The target was Cas6 from the cyanobacterium Cyanobacterium aponinum, a CRISPR-associated endoribonuclease of the family that cuts long CRISPR transcripts into guide RNAs. The chain used here may be one domain of the full protein. The binder was a 75-residue minibinder. Every structure and every outcome below was computed: a prediction model judged how good each interface looked, and nothing was measured at the bench.

Target sequence: MPHSLVINFTPISDIPVGYTSGKHLHALFFTLVNSVNPELAQYFHQSEANKSFTVSSLQVISNYKNRDNFLNYKQQNNIKKGSNCWWRITLLDDTLFSKLTKLWLNLRPQKPYHLGSGELMITSVLASPDSHSWANAISYQELYNQASETERNITLKIYTPTAFRQGKYDVSLPTAELVFNSLLRKWEKYSNISFSNANFDCLFPAYFDINTEIIIEPKTKFIGCIGTINYKILGEVEITIIKQINTLADYSFFSGLGRKTTMGFGIIKRLKSSP

Starting binder sequence: MSAEVIFKDLEGDDKKSKSGALVLNGEIHFLLYEFKDGKVTLEVIFRGYRIREEGKTPAEARRKILERIVEILNQ

The two are predicted to dock like this:
């Protein structure tokens, strides 16, 4: 069962903006896991492609009345002490959720966690869409069962820079083939539901409002896509293919998209289509 | 549709305070207990609200916290 968790924090010191990025939250994730289960931390470290977890950068609630919890890769300013901060994690393997639940219950809320010189106190762990728009849990079987057999419009909102590995190069253009093959690889790895007949030739980009975003970090430069893109299923297409495409699009909320999803990149939501 | 409510005590290193957790429908909200002058003050942050209640016992303070949470959920 994939999980999307939202962890709330209160900074007890100012957090310099340079420590809010996804690589620092990736390191925090390993610090937390290693504190409870060193074997699990080593397992994550040794894993190759298509990792079983994703993390966001640290988020700040800037407008509590806004029901669309906007998610950014980077913050514009240092985070002030006492701010309401949140962090989104996804887990694609059921064994991870149970082990991490024991972690949360064994935390010492009186001891701060660190992002560089910044100090954070954990305040809650949210798991339901009723509590946070980025929190959810659903079984792989139910993702498949509830997926539409008839919806031909797939609209994705790309919240953090997204890129795809093609050979030895990165591609930031979210072609239907790159997008849906990325989703399929994680689905095949974790769902135990095979889409061996999957076919994406019927998917055509029909509308897009997308831009490139460049992230410069020590020893790396990441160029990715941000924005909204719509794909249409066109032509005579078997119902099972339509259902598989809709399943993968719904799954994208948990799996993320493209490279470095454990570093805050490739965070997306499927938007409800208009006819 | 049924609410599941569980209070858990967590380890504390300070005689004046300890940590706890409220597990509500599988979600975890961390609690801070402060013990002073024969009274217990309990604090939680729930849906952006800072809730702080005082009781003569931990059980009384926990009950008041739950009453405030129910009020917030019914908004």
């Amino acid at each position: 069962m994939p999980h999307s968790l939202v962890i709330n924090f209160t900074p007890i010191s100012d957090i310099p903006v340079g420590y809010t990025s996804g690589k620092h939250l990736h390191a925090l994730f390993f610090t937390l896991v290693n504190s409870v289960n060193p074997e699990l931390a080593q397992y994550f470290h040794q894993s190759e492609a298509n990792k079983s977890f994703t993390v966001s950068s640290l988020q700040v609630i800037s407008n509590y009345k806004n029901r669309d919890n906007f998610l950014n890769y980077k913050q514009q300013n240092n985070i002030k002490k006492g701010s309401n901060c949140w962090w989104r994690i996804t887990l694609l393997d059921d064994t991870l959720f149970s082990k991490l639940t024991k972690l949360w219950l064994n935390l010492r809320p009186q001891k701060p966690y660190h992002l560089g010189s910044g100090e954070l106190m954990i305040t809650s762990v949210l798991a339901s869409p009723d509590s946070h728009s980025w929190a959810n849990a659903i079984s792989y079987q139910e993702l498949y069962n509830q997926a539409s057999e008839t919806e031909r419009n797939i609209t994705l909102k790309i919240y953090t820079p997204t890129a795809f590995r093609q050979g030895k190069y990165d591609v930031s253009l979210p072609t239907a083939e790159l997008v849906f093959n990325s989703l399929l690889r994680k689905w095949e790895k974790y769902s135990n539901i095979s889409f061996s007949n999957a076919n994406f030739d019927c998917l055509f980009p029909a509308y897009f409002d997308i831009n490139t975003e460049i992230i410069i970090e020590p020893k790396t430069k990441f160029i990715g896509c941000i924005g909204t893109i719509n794909y249409k299923i066109l032509g005579e297409v078997e119902i099972t293919i339509i259902k598989q495409i809709n399943t993968l699009a719904d799954y994208s909320f948990f799996s993320g998209l493209g490279r470095k999803t454990t570093m805050g990149f490739g965070i997306i939501k499927r938007l409800k289509s208009s006819p | 549709m049924s609410a599941e409510v569980i209070f858990k005590d967590l380890e504390g290193d300070d005689k004046k305070s300890k940590s706890g957790a409220l597990v509500l429908n599988g979600e975890i909200h961390f609690l801070l207990y402060e013990f002073k002058d024969g009274k217990v003050t309990l604090e939680v942050i729930f849906r952006g609200y800072r809730i702080r209640e005082e009781g003569k016992t931990p059980a009384e303070a926990r009950r008041k916290i739950l009453e405030r949470i129910v009020e917030i959920l019914n908004q």

The site centered on a target strand, I122 to L126. Beside it lay W104 and L105 on a helix, the loop L107 to Q110, and a second loop holding A127, S128 and S131. Y64, G82 and T10 sat at the margin. The surface was mixed: greasy at L105, P109 and L126, positively charged at R108, and polar along the serines and threonines.

In the starting design, binder strand 3 ran along that target strand, with I28 and F30 sharing backbone hydrogen bonds with V125 and T123. E27 sat at one end of the strand's contacts and L32 at the other, near Q110. Binder residues K8, L10, D13, S17 and S19 covered L105 and the 108–110 loop, and R47 reached Y64. This design was the first current lead, and each trial was compared with the current lead at that point.

Trial 1 combined V23F and E27H. V23, on strand 2, made only slight contact with L105. E27, on strand 3, lay against L126 and A127, and its side chain hydrogen-bonded to S131 and to the backbone of A127 and S128. The double mutant ranked far lower, and the current lead stayed. The model could not place this interface with confidence, so there were no new contacts to read. Losing glutamate's negative charge may have mattered, but the pair could not be separated.

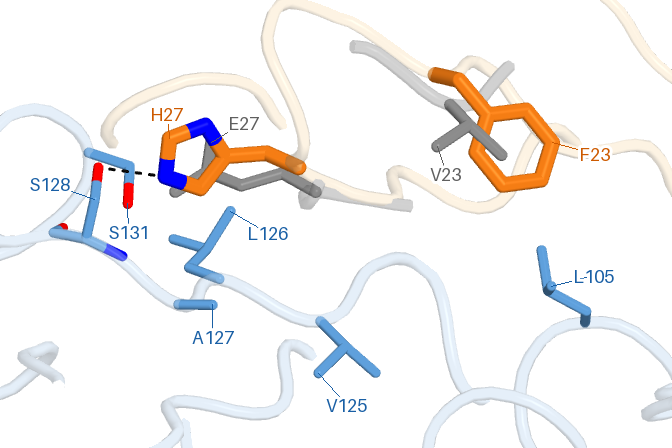
V23F and E27H near L105, L126, A127, S128 and S131 of the target, with the old side chains in gray, the new ones in orange and the target's residues in blue. The close-ups each come from a single predicted structure, whose polar contacts are dashed; the text counts only contacts that most of the models share.

Trial 2 combined E11H and R47W, both in binder loops. E11 came only loosely near R108, while R47 gave a hydrogen bond from its backbone to Y64. Computed binding was essentially unchanged, so neither mutation was kept. H11 now lay against R108 and its side chain hydrogen-bonded to the backbone of L107; W47 rested on Y64 and S131. D13 lost its salt bridge with R108, and S17 its hydrogen bond to Q110. The gains and losses may have offset each other.

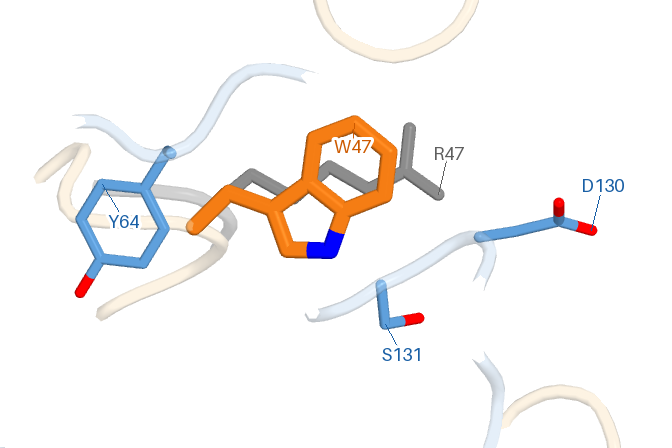
R47W beside Y64, D130 and S131 of the target.

Trial 3 was A21V, on strand 2, where the alanine had no lasting contact with the target. The variant ranked lower, and alanine stayed in the current lead. V21 only grazed L105, while D13 lost R108, S17 lost its hydrogen bond to Q110, and L32 no longer lay against Q110. The first two losses had also occurred in trial 2 without a drop, so they did not explain the result alone. Valine's extra bulk may have disturbed the fit nearby.

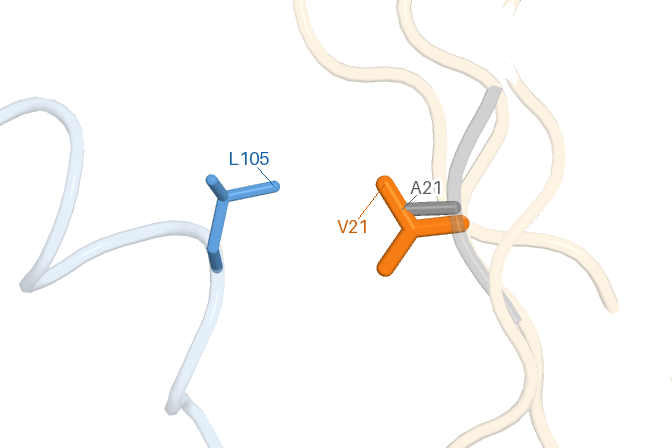
A21V, with L105 the nearest target residue.

Trial 4 was H29Y, in the middle of strand 3, where the histidine lay against the target's S124. Computed binding went up, and Y29 became part of the current lead. The tyrosine kept S124 and also covered L126. Its larger aromatic side chain probably suited the greasy surface of that leucine better.

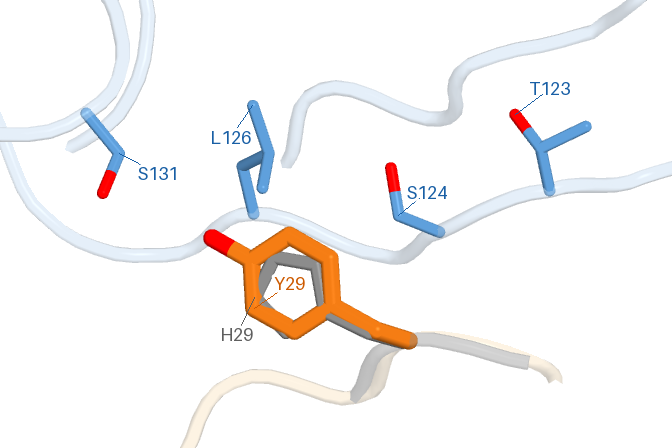
H29Y over T123, S124, L126 and S131 of the target.

Trial 5 was E27V, a mutation of the strand 3 glutamate alone. E27 still touched L126 and A127 and still hydrogen-bonded through its side chain to S131 and to the backbone of A127 and S128. The result was a large predicted loss, and E27 was retained. No reliable placement came out of the model for V27. The likely reason was that valine's side chain cannot form hydrogen bonds, which left this polar corner of the target unanswered.

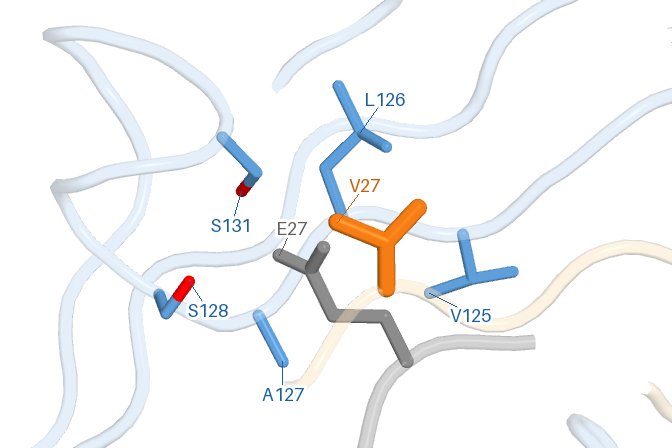
E27V at V125, L126, A127, S128 and S131 of the target.

Trial 6 combined D13Y and F30Y. D13, in a loop, made salt bridges with R108 and K111. F30, on strand 3, covered P109, I122, T123 and S124 and shared backbone hydrogen bonds with T123. The pair ranked higher, and both tyrosines joined the current lead. Y13 gave up the salt bridges but lay against Q110 and K111, with a hydrogen bond from its own backbone to Q110. Y30 kept all of F30's contacts, and its side chain added a hydrogen bond to the backbone of W104. That added hydroxyl may have helped, though the trial did not show which mutation deserved the credit.

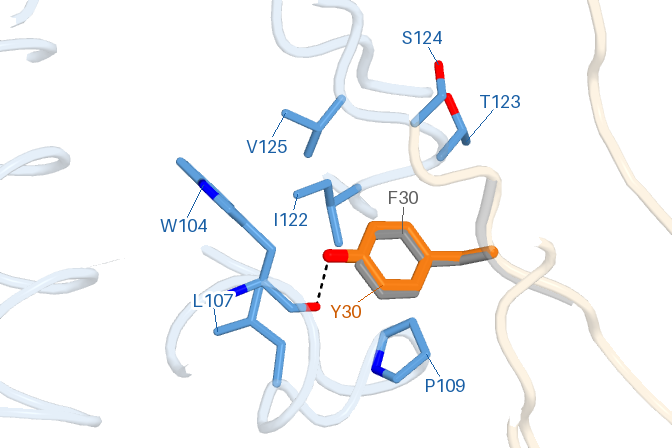
F30Y among W104, L107, P109, I122, T123, S124 and V125 of the target.

Trial 7 was R47F, in the loop after strand 4. In the current lead, R47 made a backbone hydrogen bond to R67, and its side chain hydrogen-bonded to the backbone of D130. The swap left the ranking about level, and R47 stayed. F47 lost both hydrogen bonds and rested on S131 instead. The arginine's polar contacts here seemed to be worth little in the prediction.

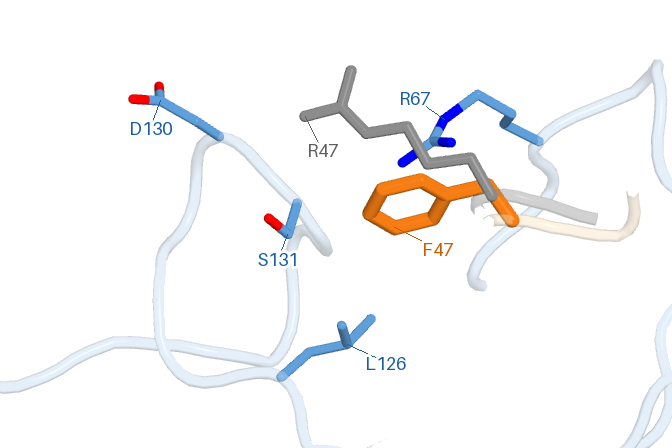
R47F near R67, L126, D130 and S131 of the target.

Trial 8 combined I45V and G48E. I45, on strand 4, lay against T123; G48, in the neighboring loop, came only loosely near R67 and N84. Together they gave a predicted gain, and both were carried forward. V45 still covered T123, and E48 now lay against Y64. Y30 also reached V125, and R50 formed a hydrogen bond to T10, while R47 lost its bond to the D130 backbone. Glutamate has a side chain to offer Y64 where glycine has none, which may be part of the reason, but the two mutations were not tested apart.

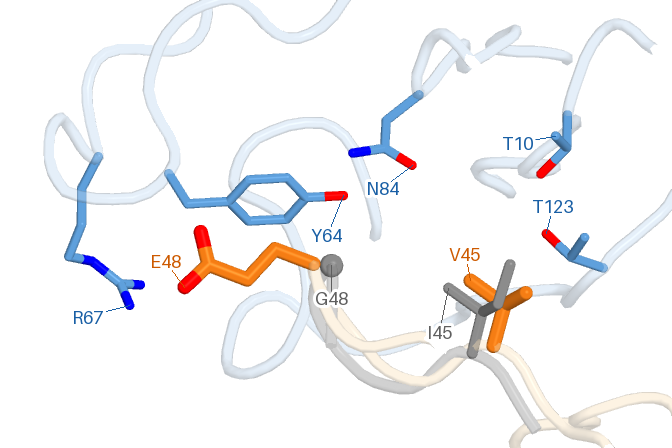
I45V and G48E around T10, Y64, R67, N84 and T123 of the target.

Trial 9 was Y30L. Y30 hydrogen-bonded through its side chain to the backbone of W104, covered P109, I122, T123, S124 and V125, and paired with T123 through its backbone. The leucine variant ranked far lower, and Y30 stayed. L30 kept the backbone pairing and touched L107, P109, I122 and T123, but it lost S124, V125 and the bond to W104. E27 also lost its contact with A127. Leucine has neither an aromatic ring nor a hydroxyl, and both absences may have counted.

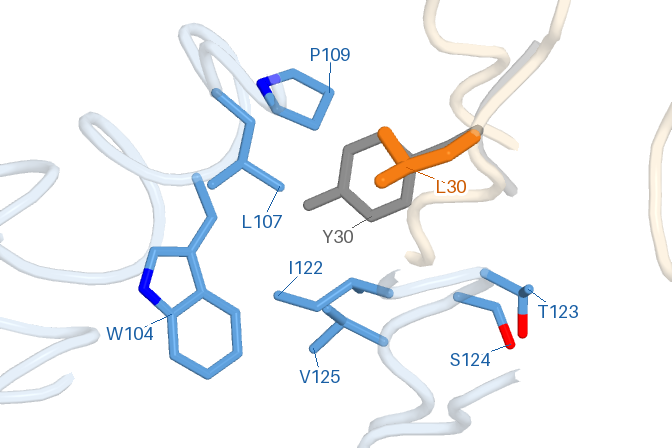
Y30L among W104, L107, P109, I122, T123, S124 and V125 of the target.

Trial 10 was E43R, on strand 4, where the glutamate made no lasting contact with the target. Computed binding hardly moved, and E43 was kept. R43 did not reach the target either, though R50 picked up a hydrogen bond to N84. A reversed charge this far from the interface probably had little to act on.

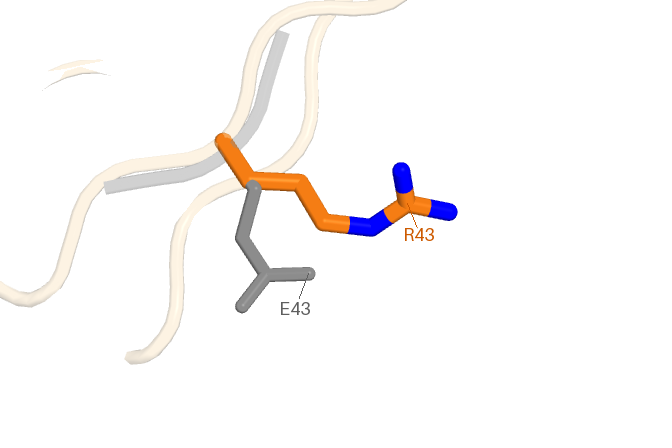
E43R on strand 4, with no target residue close enough to be drawn.

Trial 11 was V70I, on the binder's helix, again at a position without lasting target contact. The ranking stayed level, and V70 remained in the current lead. I70 touched nothing on the target, and one extra carbon away from the interface was unlikely to matter.

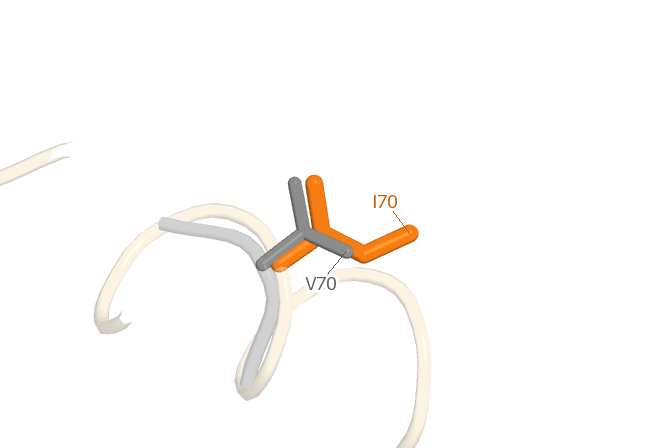
V70I on the binder's helix, with no target residue close enough to be drawn.

Trial 12 was E53K, on strand 5, where the glutamate also stood clear of the target. No real change was predicted, and E53 stayed. K53 made no lasting contact, so the reversed charge probably went unfelt.

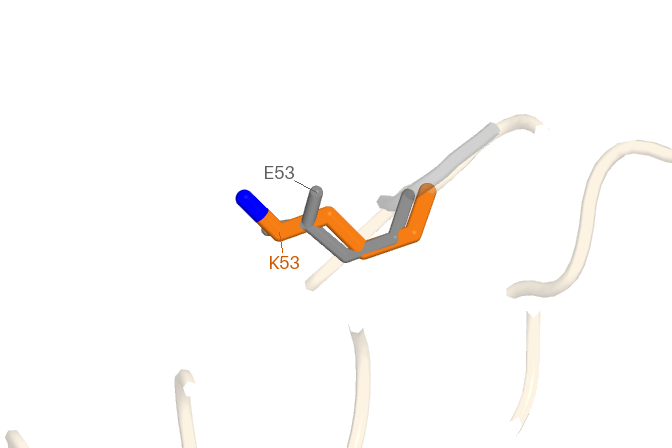
E53K on strand 5, with no target residue close enough to be drawn.

Trial 13 combined G12T and E48N, both in loops. G12 came only loosely near R108 and Q110, while E48 lay against Y64. Computed binding went down, and neither mutation was adopted. T12 stayed loosely near Q110, and N48 made no lasting contact. Asparagine is shorter than glutamate, which may be why Y64 was lost, but the threonine could also have contributed.

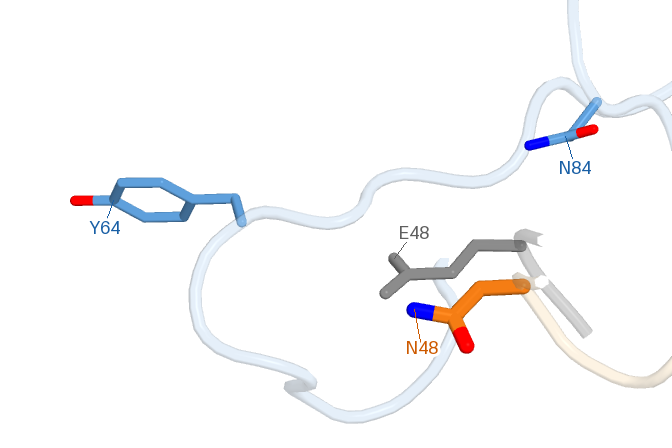
E48N near Y64 and N84 of the target.

Trial 14 combined L10V and L32Q. L10, in a loop, covered L105 and P109; L32, at the far end of strand 3, lay against Q110. The pair ranked lower, and both leucines were kept. V10 touched R108 instead of L105 and P109. Q32 held on to Q110, and its side chain added a hydrogen bond to the backbone of P109. The smaller valine covering less of the greasy patch would fit the drop, although the two effects could not be separated.

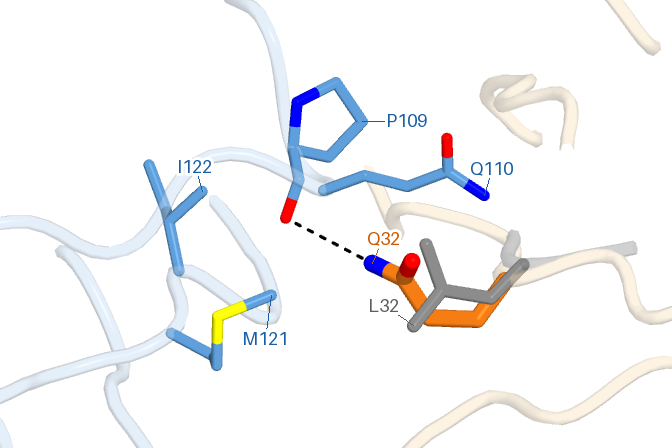
L32Q beside P109, Q110, M121 and I122 of the target.

Trial 15 combined L10F and E27R. L10 covered L105 and P109, and E27 held its contacts with L126 and A127 and its hydrogen bonds to A127, S128 and S131. The outcome was a large predicted loss, and the current lead did not change. The model gave no interface it was sure of, so the new side chains could not be read. Arginine reverses glutamate's charge, a plausible cause, but the phenylalanine came with it.

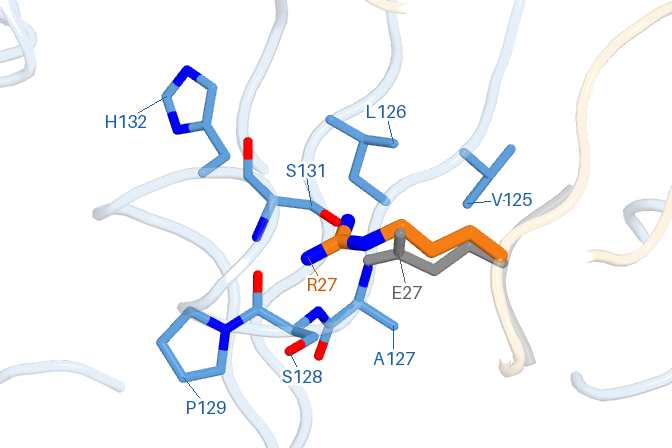
E27R laid onto the earlier design's pose, near V125, L126, A127, S128, P129, S131 and H132 of the target.

Trial 16 combined Y30S and E48N. Y30 held the W104 backbone and covered the stretch from I122 to V125 along with P109; E48 lay against Y64. The double mutant ranked far lower, and both original residues stayed. Again the model settled on no trustworthy interface. Serine is much smaller than tyrosine and has no ring, so lost coverage of the strand is a likely factor, with an unknown share from N48.

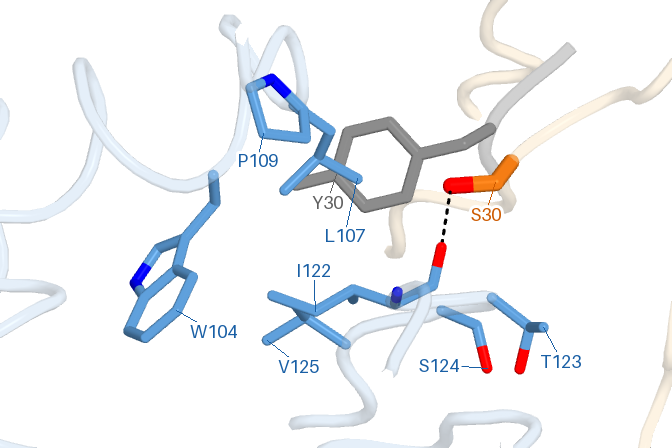
Y30S among W104, L107, P109, I122, T123, S124 and V125 of the target.

The best design overall was therefore the lead set in trial 8, which carried H29Y, D13Y, F30Y, I45V and G48E. It ranked far higher than the starting design, and its interface was predicted with confidence.

Final binder sequence: MSAEVIFKDLEGYDKKSKSGALVLNGEIYYLLYEFKDGKVTLEVVFREYRIREEGKTPAEARRKILERIVEILNQ

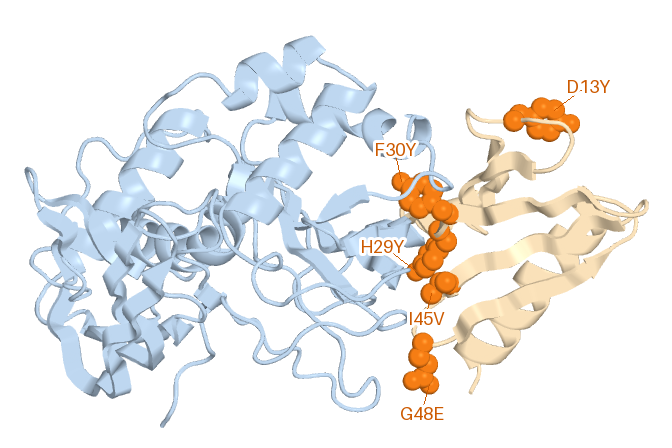
The whole final complex, with the target in pale blue, the binder in pale orange and the side chains that differ from the start shown as orange spheres.

For this target, the predictions favored a binder whose strand 3 lay along I122 to L126 with a specific set of side chains. Position 27 wanted glutamate, to hydrogen-bond with the A127, S128 and S131 corner. Valine alone brought a large loss, and histidine and arginine each did so alongside a second mutation. Position 30 wanted a tyrosine, broad enough to cover P109 and the strand and able to reach the W104 backbone; leucine alone was far worse, and so was serine in a pair. Position 29 favored tyrosine over histidine, for its reach to L126.

Around that core, the evidence was softer. Leucine at position 10 covered L105 and P109, and both replacements tried there came in losing pairs. Glutamate at 48 met Y64: it arrived in a winning pair, and asparagine there appeared only in losing ones. Y13 and V45 also came in winning pairs, so their own value was unsettled, and Y13 made no lasting contact in the final model. Position 21 was best left small.

Other places were forgiving. Phenylalanine at 47 changed little, as did tryptophan paired with E11H, and the mutations tried at 43, 53 and 70, away from the target, did nothing noticeable. The main things to avoid were removing the glutamate at 27, giving up the aromatic ring at 30, and adding bulk at 21. A new contact was no guarantee of a gain, since Q32 and H11 each added a hydrogen bond in variants that did not rank higher.